Scientist: The target is a filamentous hemagglutinin N-terminal domain-containing protein from Pseudomonadota, possibly just one domain of it: ADRAILNWETFNIGRQTTVDFDQQSNWALLNRVNDPSARPSQIQGQIKADGTVMLVNRNGVVFSGSSQVDVRNLVAAAASISDSQFR

The starting binder is a nanobody: EVQLQESGGGLVQAGGSLRLSCAASGSTSGIYQMGWYRQAPGKQREVVAVINTAGVIMYVDSVKGRFTISRDNAKNTVYLQMNSLKPEDTAVYYCNVNLDPYGGKFEWGKGTLVTVSS

Co-folded model of the target and the binder:
């Protein structure tokens, strides 16, 4: 399957916002967040895509009760590679 | 270092069109992703559209079908064609570039004001 990457300084979706990733259904799209303020991603609105959406933020990803996810597959990870590598 | 020059903002009536441009200069060989954000008065800055070197595009749903992002890699320039403008689109529009395909470095433009009157 094809893979694509989008890089973000911040990735937050407000309650009234819908983000629609326009990609083919067989793609895996990695959203890599490197927030200089070390904040988690706050997902209060909607994510839409026909394919696999990955959201990786070493500071965490928080989905509120108002969030909606309409994708083929979702991977959300609070990857802290440096912490994991040392332990 | 990278400098960003935005242009194309202005006053337009609802239903009209504007085309924003953002030209990058300086050490541009590392530019991986370019995009547009906007900030309305009293609101947080929000993403509008991004495009990477592989042609992957994302739009926020409120502009999908009305705005088109594109880039000219030879000119290191990203464009935002804004059609069917609404008063809700009024904001300062900022260009953003990602300088590191591994996600660590970003630069921001100073912004260009778009005002949509009814």

How does it sit?

Colleague: Numbering each chain sequentially, the binder's V47, V50, M58 and F106 gather around target W8. Its Y59 and D61 pair backbones with target D20 and T18, while CDR3 reaches target N7, R32 and N34. All the structures, and every verdict on binding, are computed rather than measured.

Scientist: Each trial builds on the best design so far, the reference. What's the likely effect of Y59H+P101E?

Colleague: A predicted gain in binding, so this becomes the reference. In CDR2, histidine keeps the backbone bond to target D20 and also rests against it. In CDR3, the backbone bond at 101 moves from target N7 to R32. Either swap could be responsible.

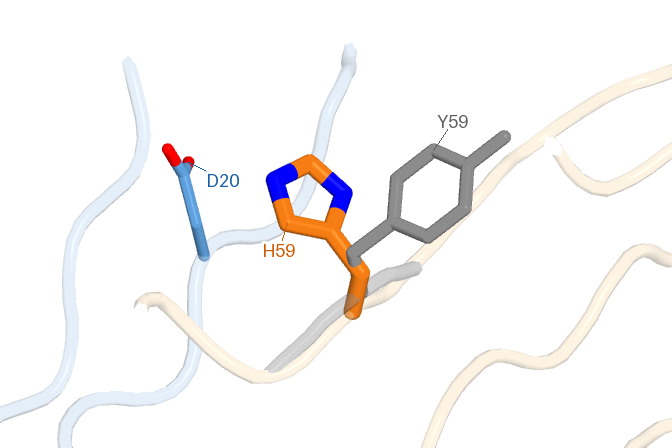
Y59H beside target D20, with the old side chain gray, the new one orange and target residues blue. These views use one predicted model apiece and draw its polar contacts as dashes; the discussion ignores those that don't recur across predictions.

Scientist: Would you expect M58E to help the binder engage the target?

Colleague: No, it should hinder engagement. Methionine lies against target W8, V19 and F21, and glutamate yields no reliable pose. Burying a charge in that greasy patch is probably costly.

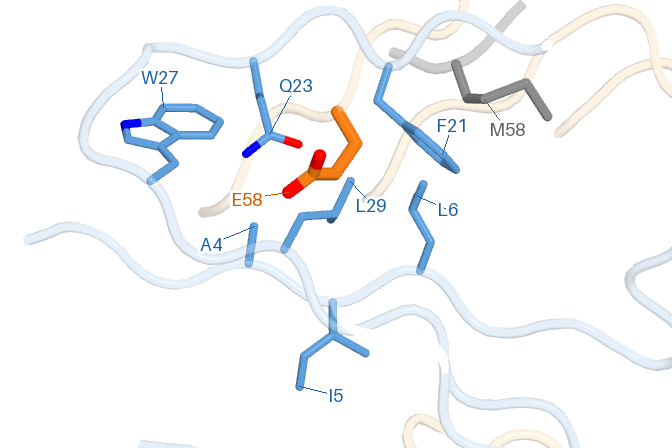
M58E laid onto the earlier design's pose, with target residues including L6, F21 and W27.

Scientist: Is M58S+D100H worth pursuing?

Colleague: No, it's predicted to bind worse, with no dependable pose. Serine puts a hydroxyl in the same hydrophobic patch, while histidine replaces a CDR3 aspartate that only grazes target N7. The blame can't be divided.

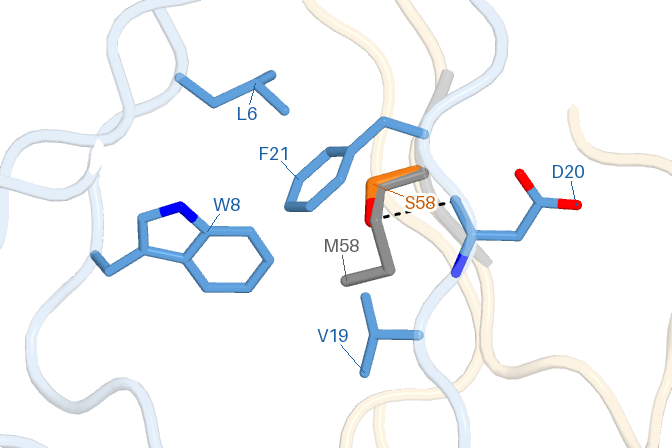
M58S with target W8, V19 and F21.

Scientist: Does E101D help or hurt?

Colleague: Neither, by prediction, so E101 stays. The shorter acid keeps the backbone bond to target R32, though it sits near the like charge of target D83.

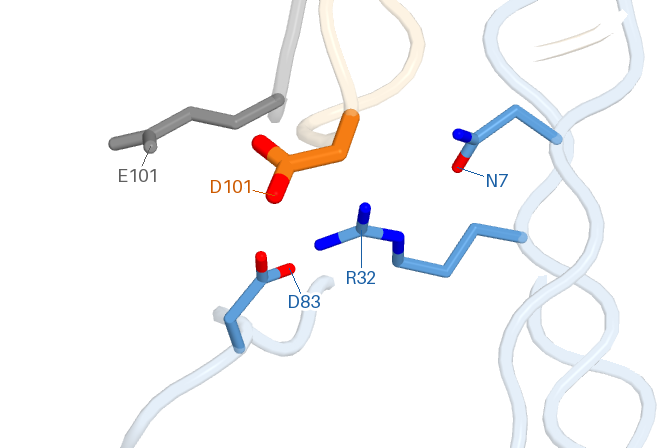
E101D with target N7, R32 and D83.

Scientist: What's the likely effect of G103I?

Colleague: Likely no real change. This CDR3 position loses its backbone bond to target N34, but binder Y32 and E101 gain bonds to target I5 and N7, perhaps compensating.

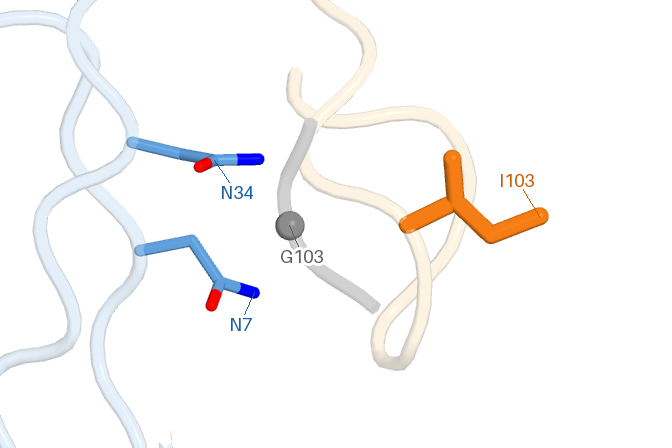
G103I with target N7 and N34.

Scientist: Would you expect G103N to help?

Colleague: No, predicted engagement seems unaffected. The bond to target N34 again goes and the same two appear, plus a salt bridge from binder E101 to target R87. Neither replacement finds a lasting contact, and glycine stays.

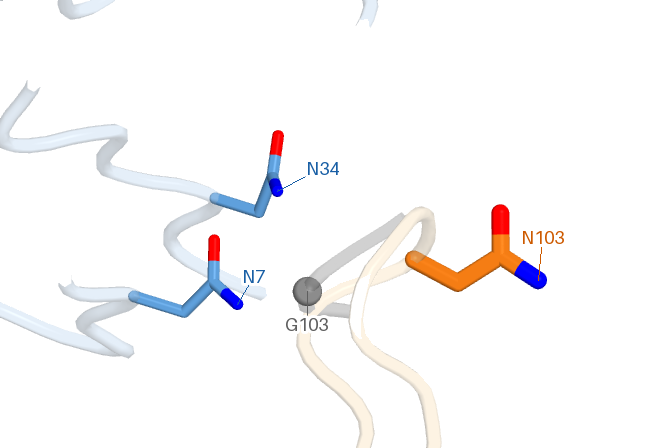
G103N with target N7 and N34.

Scientist: Is V50W worth pursuing?

Colleague: No, it's expected to bind worse. This CDR2 valine nestles against target L6 and W8, whereas tryptophan gives no trustworthy pose. Its ring is probably too bulky.

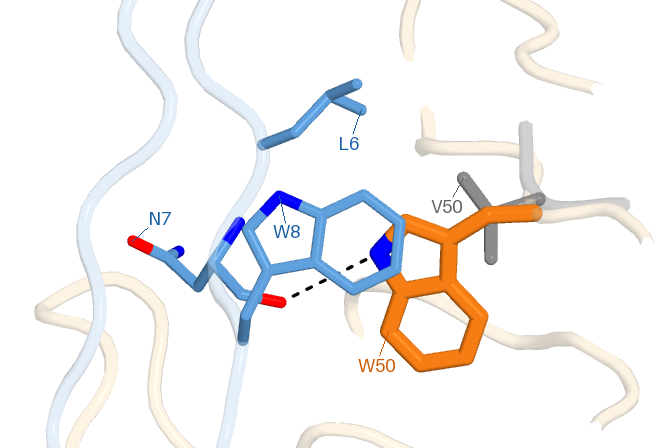
V50W with target L6, N7 and W8.

Scientist: Does N52R help or hurt?

Colleague: It hurts, in the prediction. Arginine still touches target L6 but loses this CDR2 asparagine's hydrogen bond to the backbone of target I5. A compact, neutral side chain seems to suit that strand better.

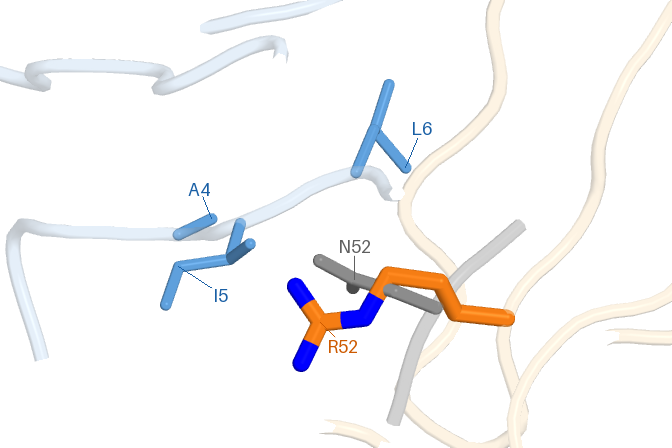
N52R with target A4, I5 and L6.

Scientist: What's the likely effect of Q33L?

Colleague: A predicted gain in binding, and it's carried forward. In CDR1, glutamine touches target L6 and N7 and bonds to the latter's backbone. Leucine trades the N7 contacts for target W8, plausibly extending the hydrophobic core, while binder E101 gains a backbone bond to target N7.

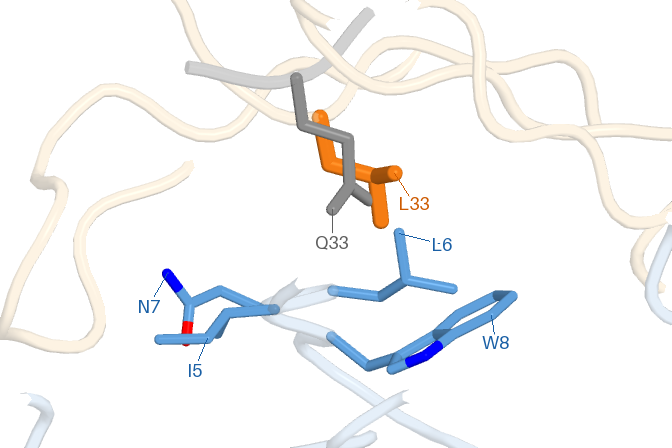
Q33L with target L6, N7 and W8.

Scientist: Would you expect N52D+D100Y to help?

Colleague: No, it should hinder engagement severely, and the pose becomes uncertain. Aspartate brings charge beside target L6, and tyrosine adds bulk near target N7. Either could be the trouble.

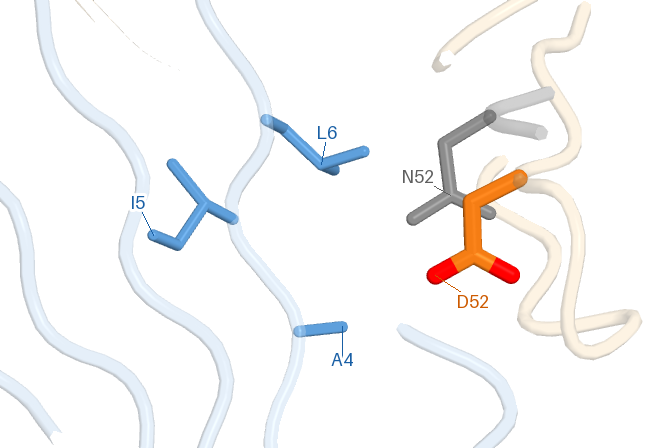
N52D with target A4, I5 and L6.

Scientist: Is G104Y worth pursuing?

Colleague: Yes, it's predicted to bind better and becomes the reference. Glycine scarcely reaches target N34, but tyrosine lies against it, and binder Y102 gains a backbone bond to it. The ring may help seat CDR3.

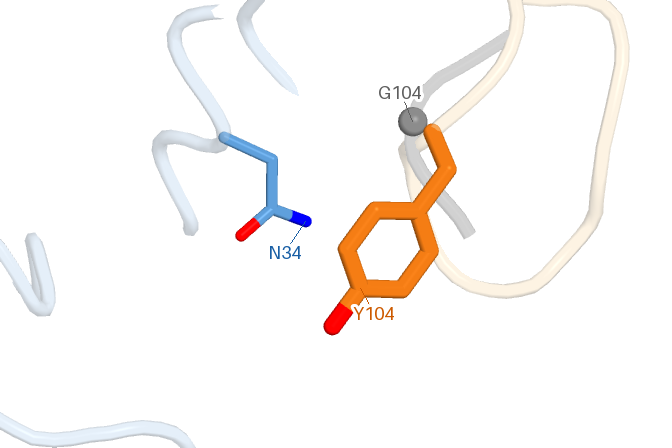
G104Y with target N34.

Scientist: Does N96T+Y104F help or hurt?

Colleague: It's predicted to hurt badly. Phenylalanine still meets target N34, and position 96, at the base of CDR3, has no stable target contact either way. Binder L33 loses touch with target W8, but I can't say which swap is responsible.

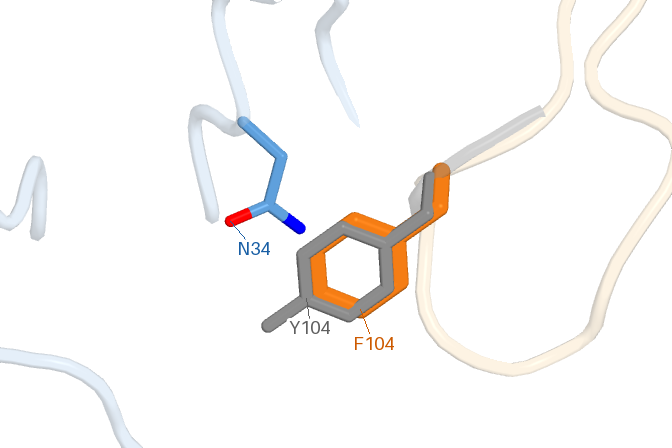
Y104F with target N34.

Scientist: What's the likely effect of N96L?

Colleague: A large loss in binding is expected. Neither side chain holds the target, so the contacts don't explain it. Asparagine might support the loop's shape.

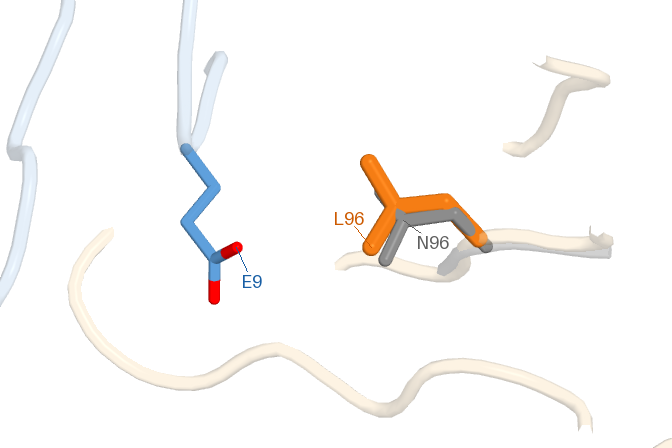
N96L with target E9.

Scientist: Would you expect H59Y+Y104D to help?

Colleague: No, it should hinder engagement greatly. Tyrosine at 59 keeps the backbone bond to target D20 but loses histidine's additional contact. Aspartate at 104 hydrogen-bonds to target N34 instead of covering it with a ring. Both lose packing, so either may matter.

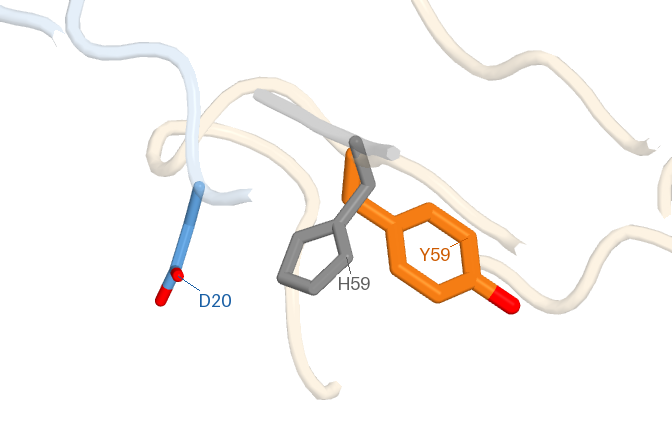
H59Y with target D20.

Scientist: Is D100N worth pursuing?

Colleague: No, it's predicted to bind far worse. Both residues merely brush target N7, yet binder L33 loses target W8 and binder Y102 loses its bond to target N34. The acid may act indirectly by organizing CDR3.

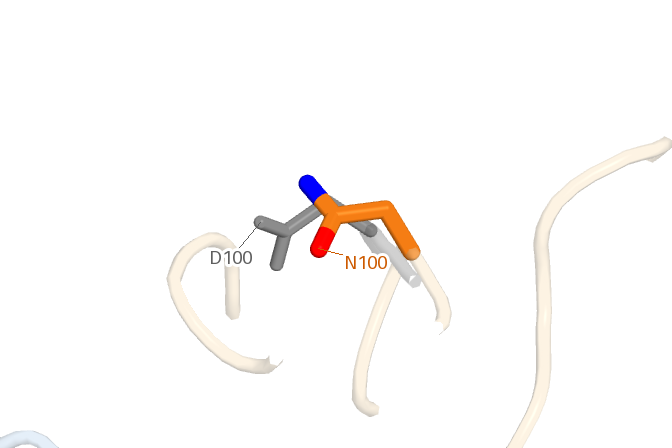
D100N, with no target residue close enough to be drawn.

Scientist: Does L33M+M58E help or hurt?

Colleague: It's expected to hurt a great deal, and no convincing pose emerges. Both original residues lie against target W8. Glutamate at 58 is unfavorable alone, making it a suspect, but the methionine's share is unknown.

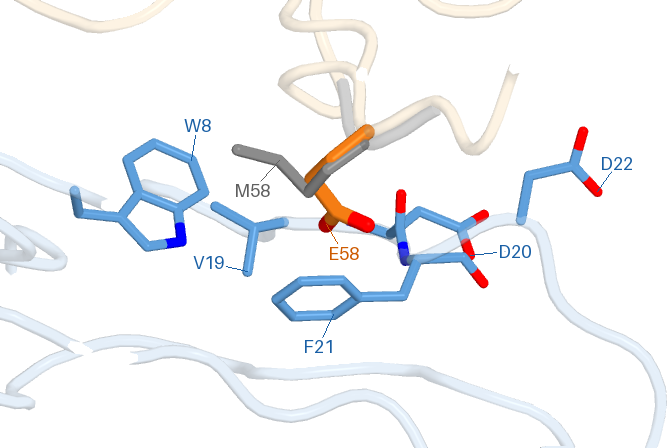
M58E laid onto the earlier design's pose, with target W8, V19 and F21.

Scientist: What's the likely effect of M58A?

Colleague: A gain in predicted binding, making this the reference. Alanine gives up target V19 but keeps W8 and F21. Set beside the glutamate and serine variants, this suggests the site needs nonpolar character more than size. A methyl group may let the strands settle together.

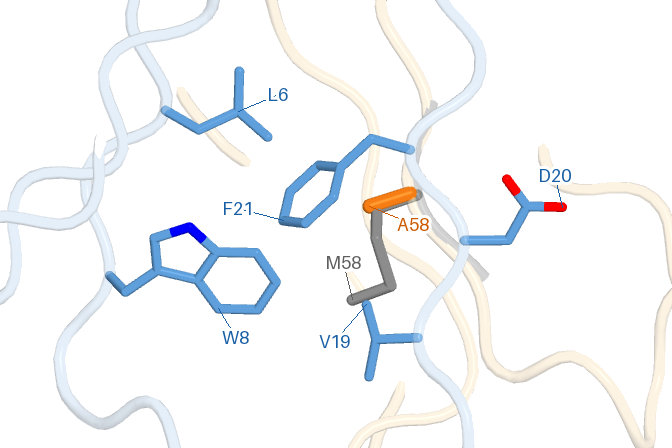
M58A with target W8, V19 and F21.

Scientist: Would you expect V56T+E101F to help?

Colleague: No, it should hinder engagement sharply. In CDR2, valine touches target L6 and L29, while the more polar threonine touches A4 and L6. Phenylalanine keeps the backbone bonds to target N7 and R32, and binder L33 loses target W8. The swaps' effects can't be separated.

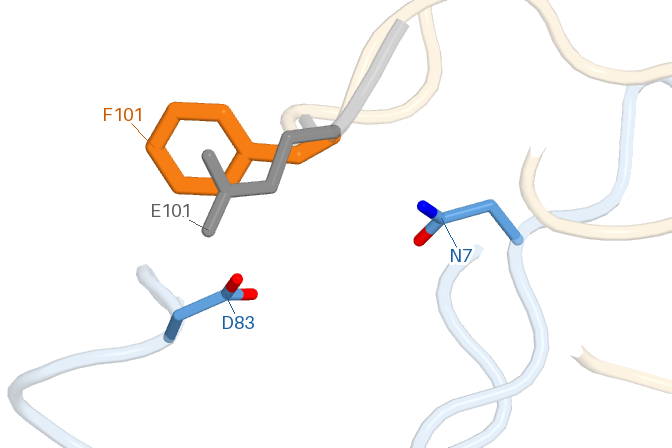
E101F with target N7 and D83.

Scientist: Which design comes out best overall?

Colleague: The one carrying Q33L+M58A+Y59H+P101E+G104Y: EVQLQESGGGLVQAGGSLRLSCAASGSTSGIYLMGWYRQAPGKQREVVAVINTAGVIAHVDSVKGRFTISRDNAKNTVYLQMNSLKPEDTAVYYCNVNLDEYGYKFEWGKGTLVTVSS

It's predicted to bind far better than the start, with a confidently modelled interface.

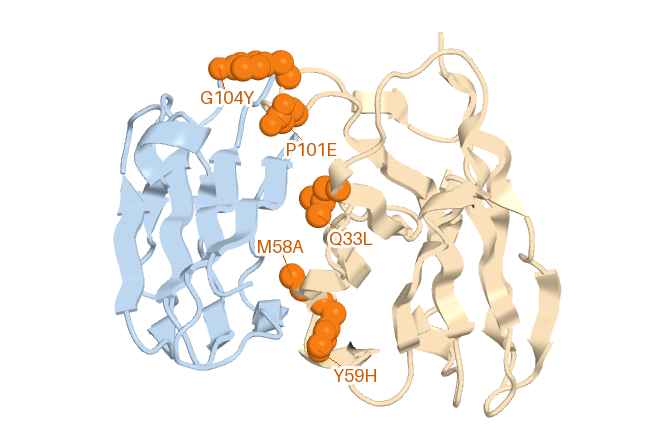
The final complex, with the target pale blue, the binder pale orange and side chains that differ from the start as orange spheres.

Scientist: So what does this target want from a binder?

Colleague: The predictions favor modest nonpolar side chains around target L6, W8 and F21: leucine at binder position 33, valine at 50 and alanine at 58, alongside V47, V56 and F106. Binder I57, H59 and D61 pair backbones with target D22, D20 and T18, and N52 bonds to target I5.

In CDR3, they favor tyrosine at 104 against target N34 and accept either acid at 101, while 103 tolerates both replacements tried. They argue against charge at 58, bulk at 50, arginine at 52, and replacing N96 or D100, which seem to matter despite hardly meeting the target.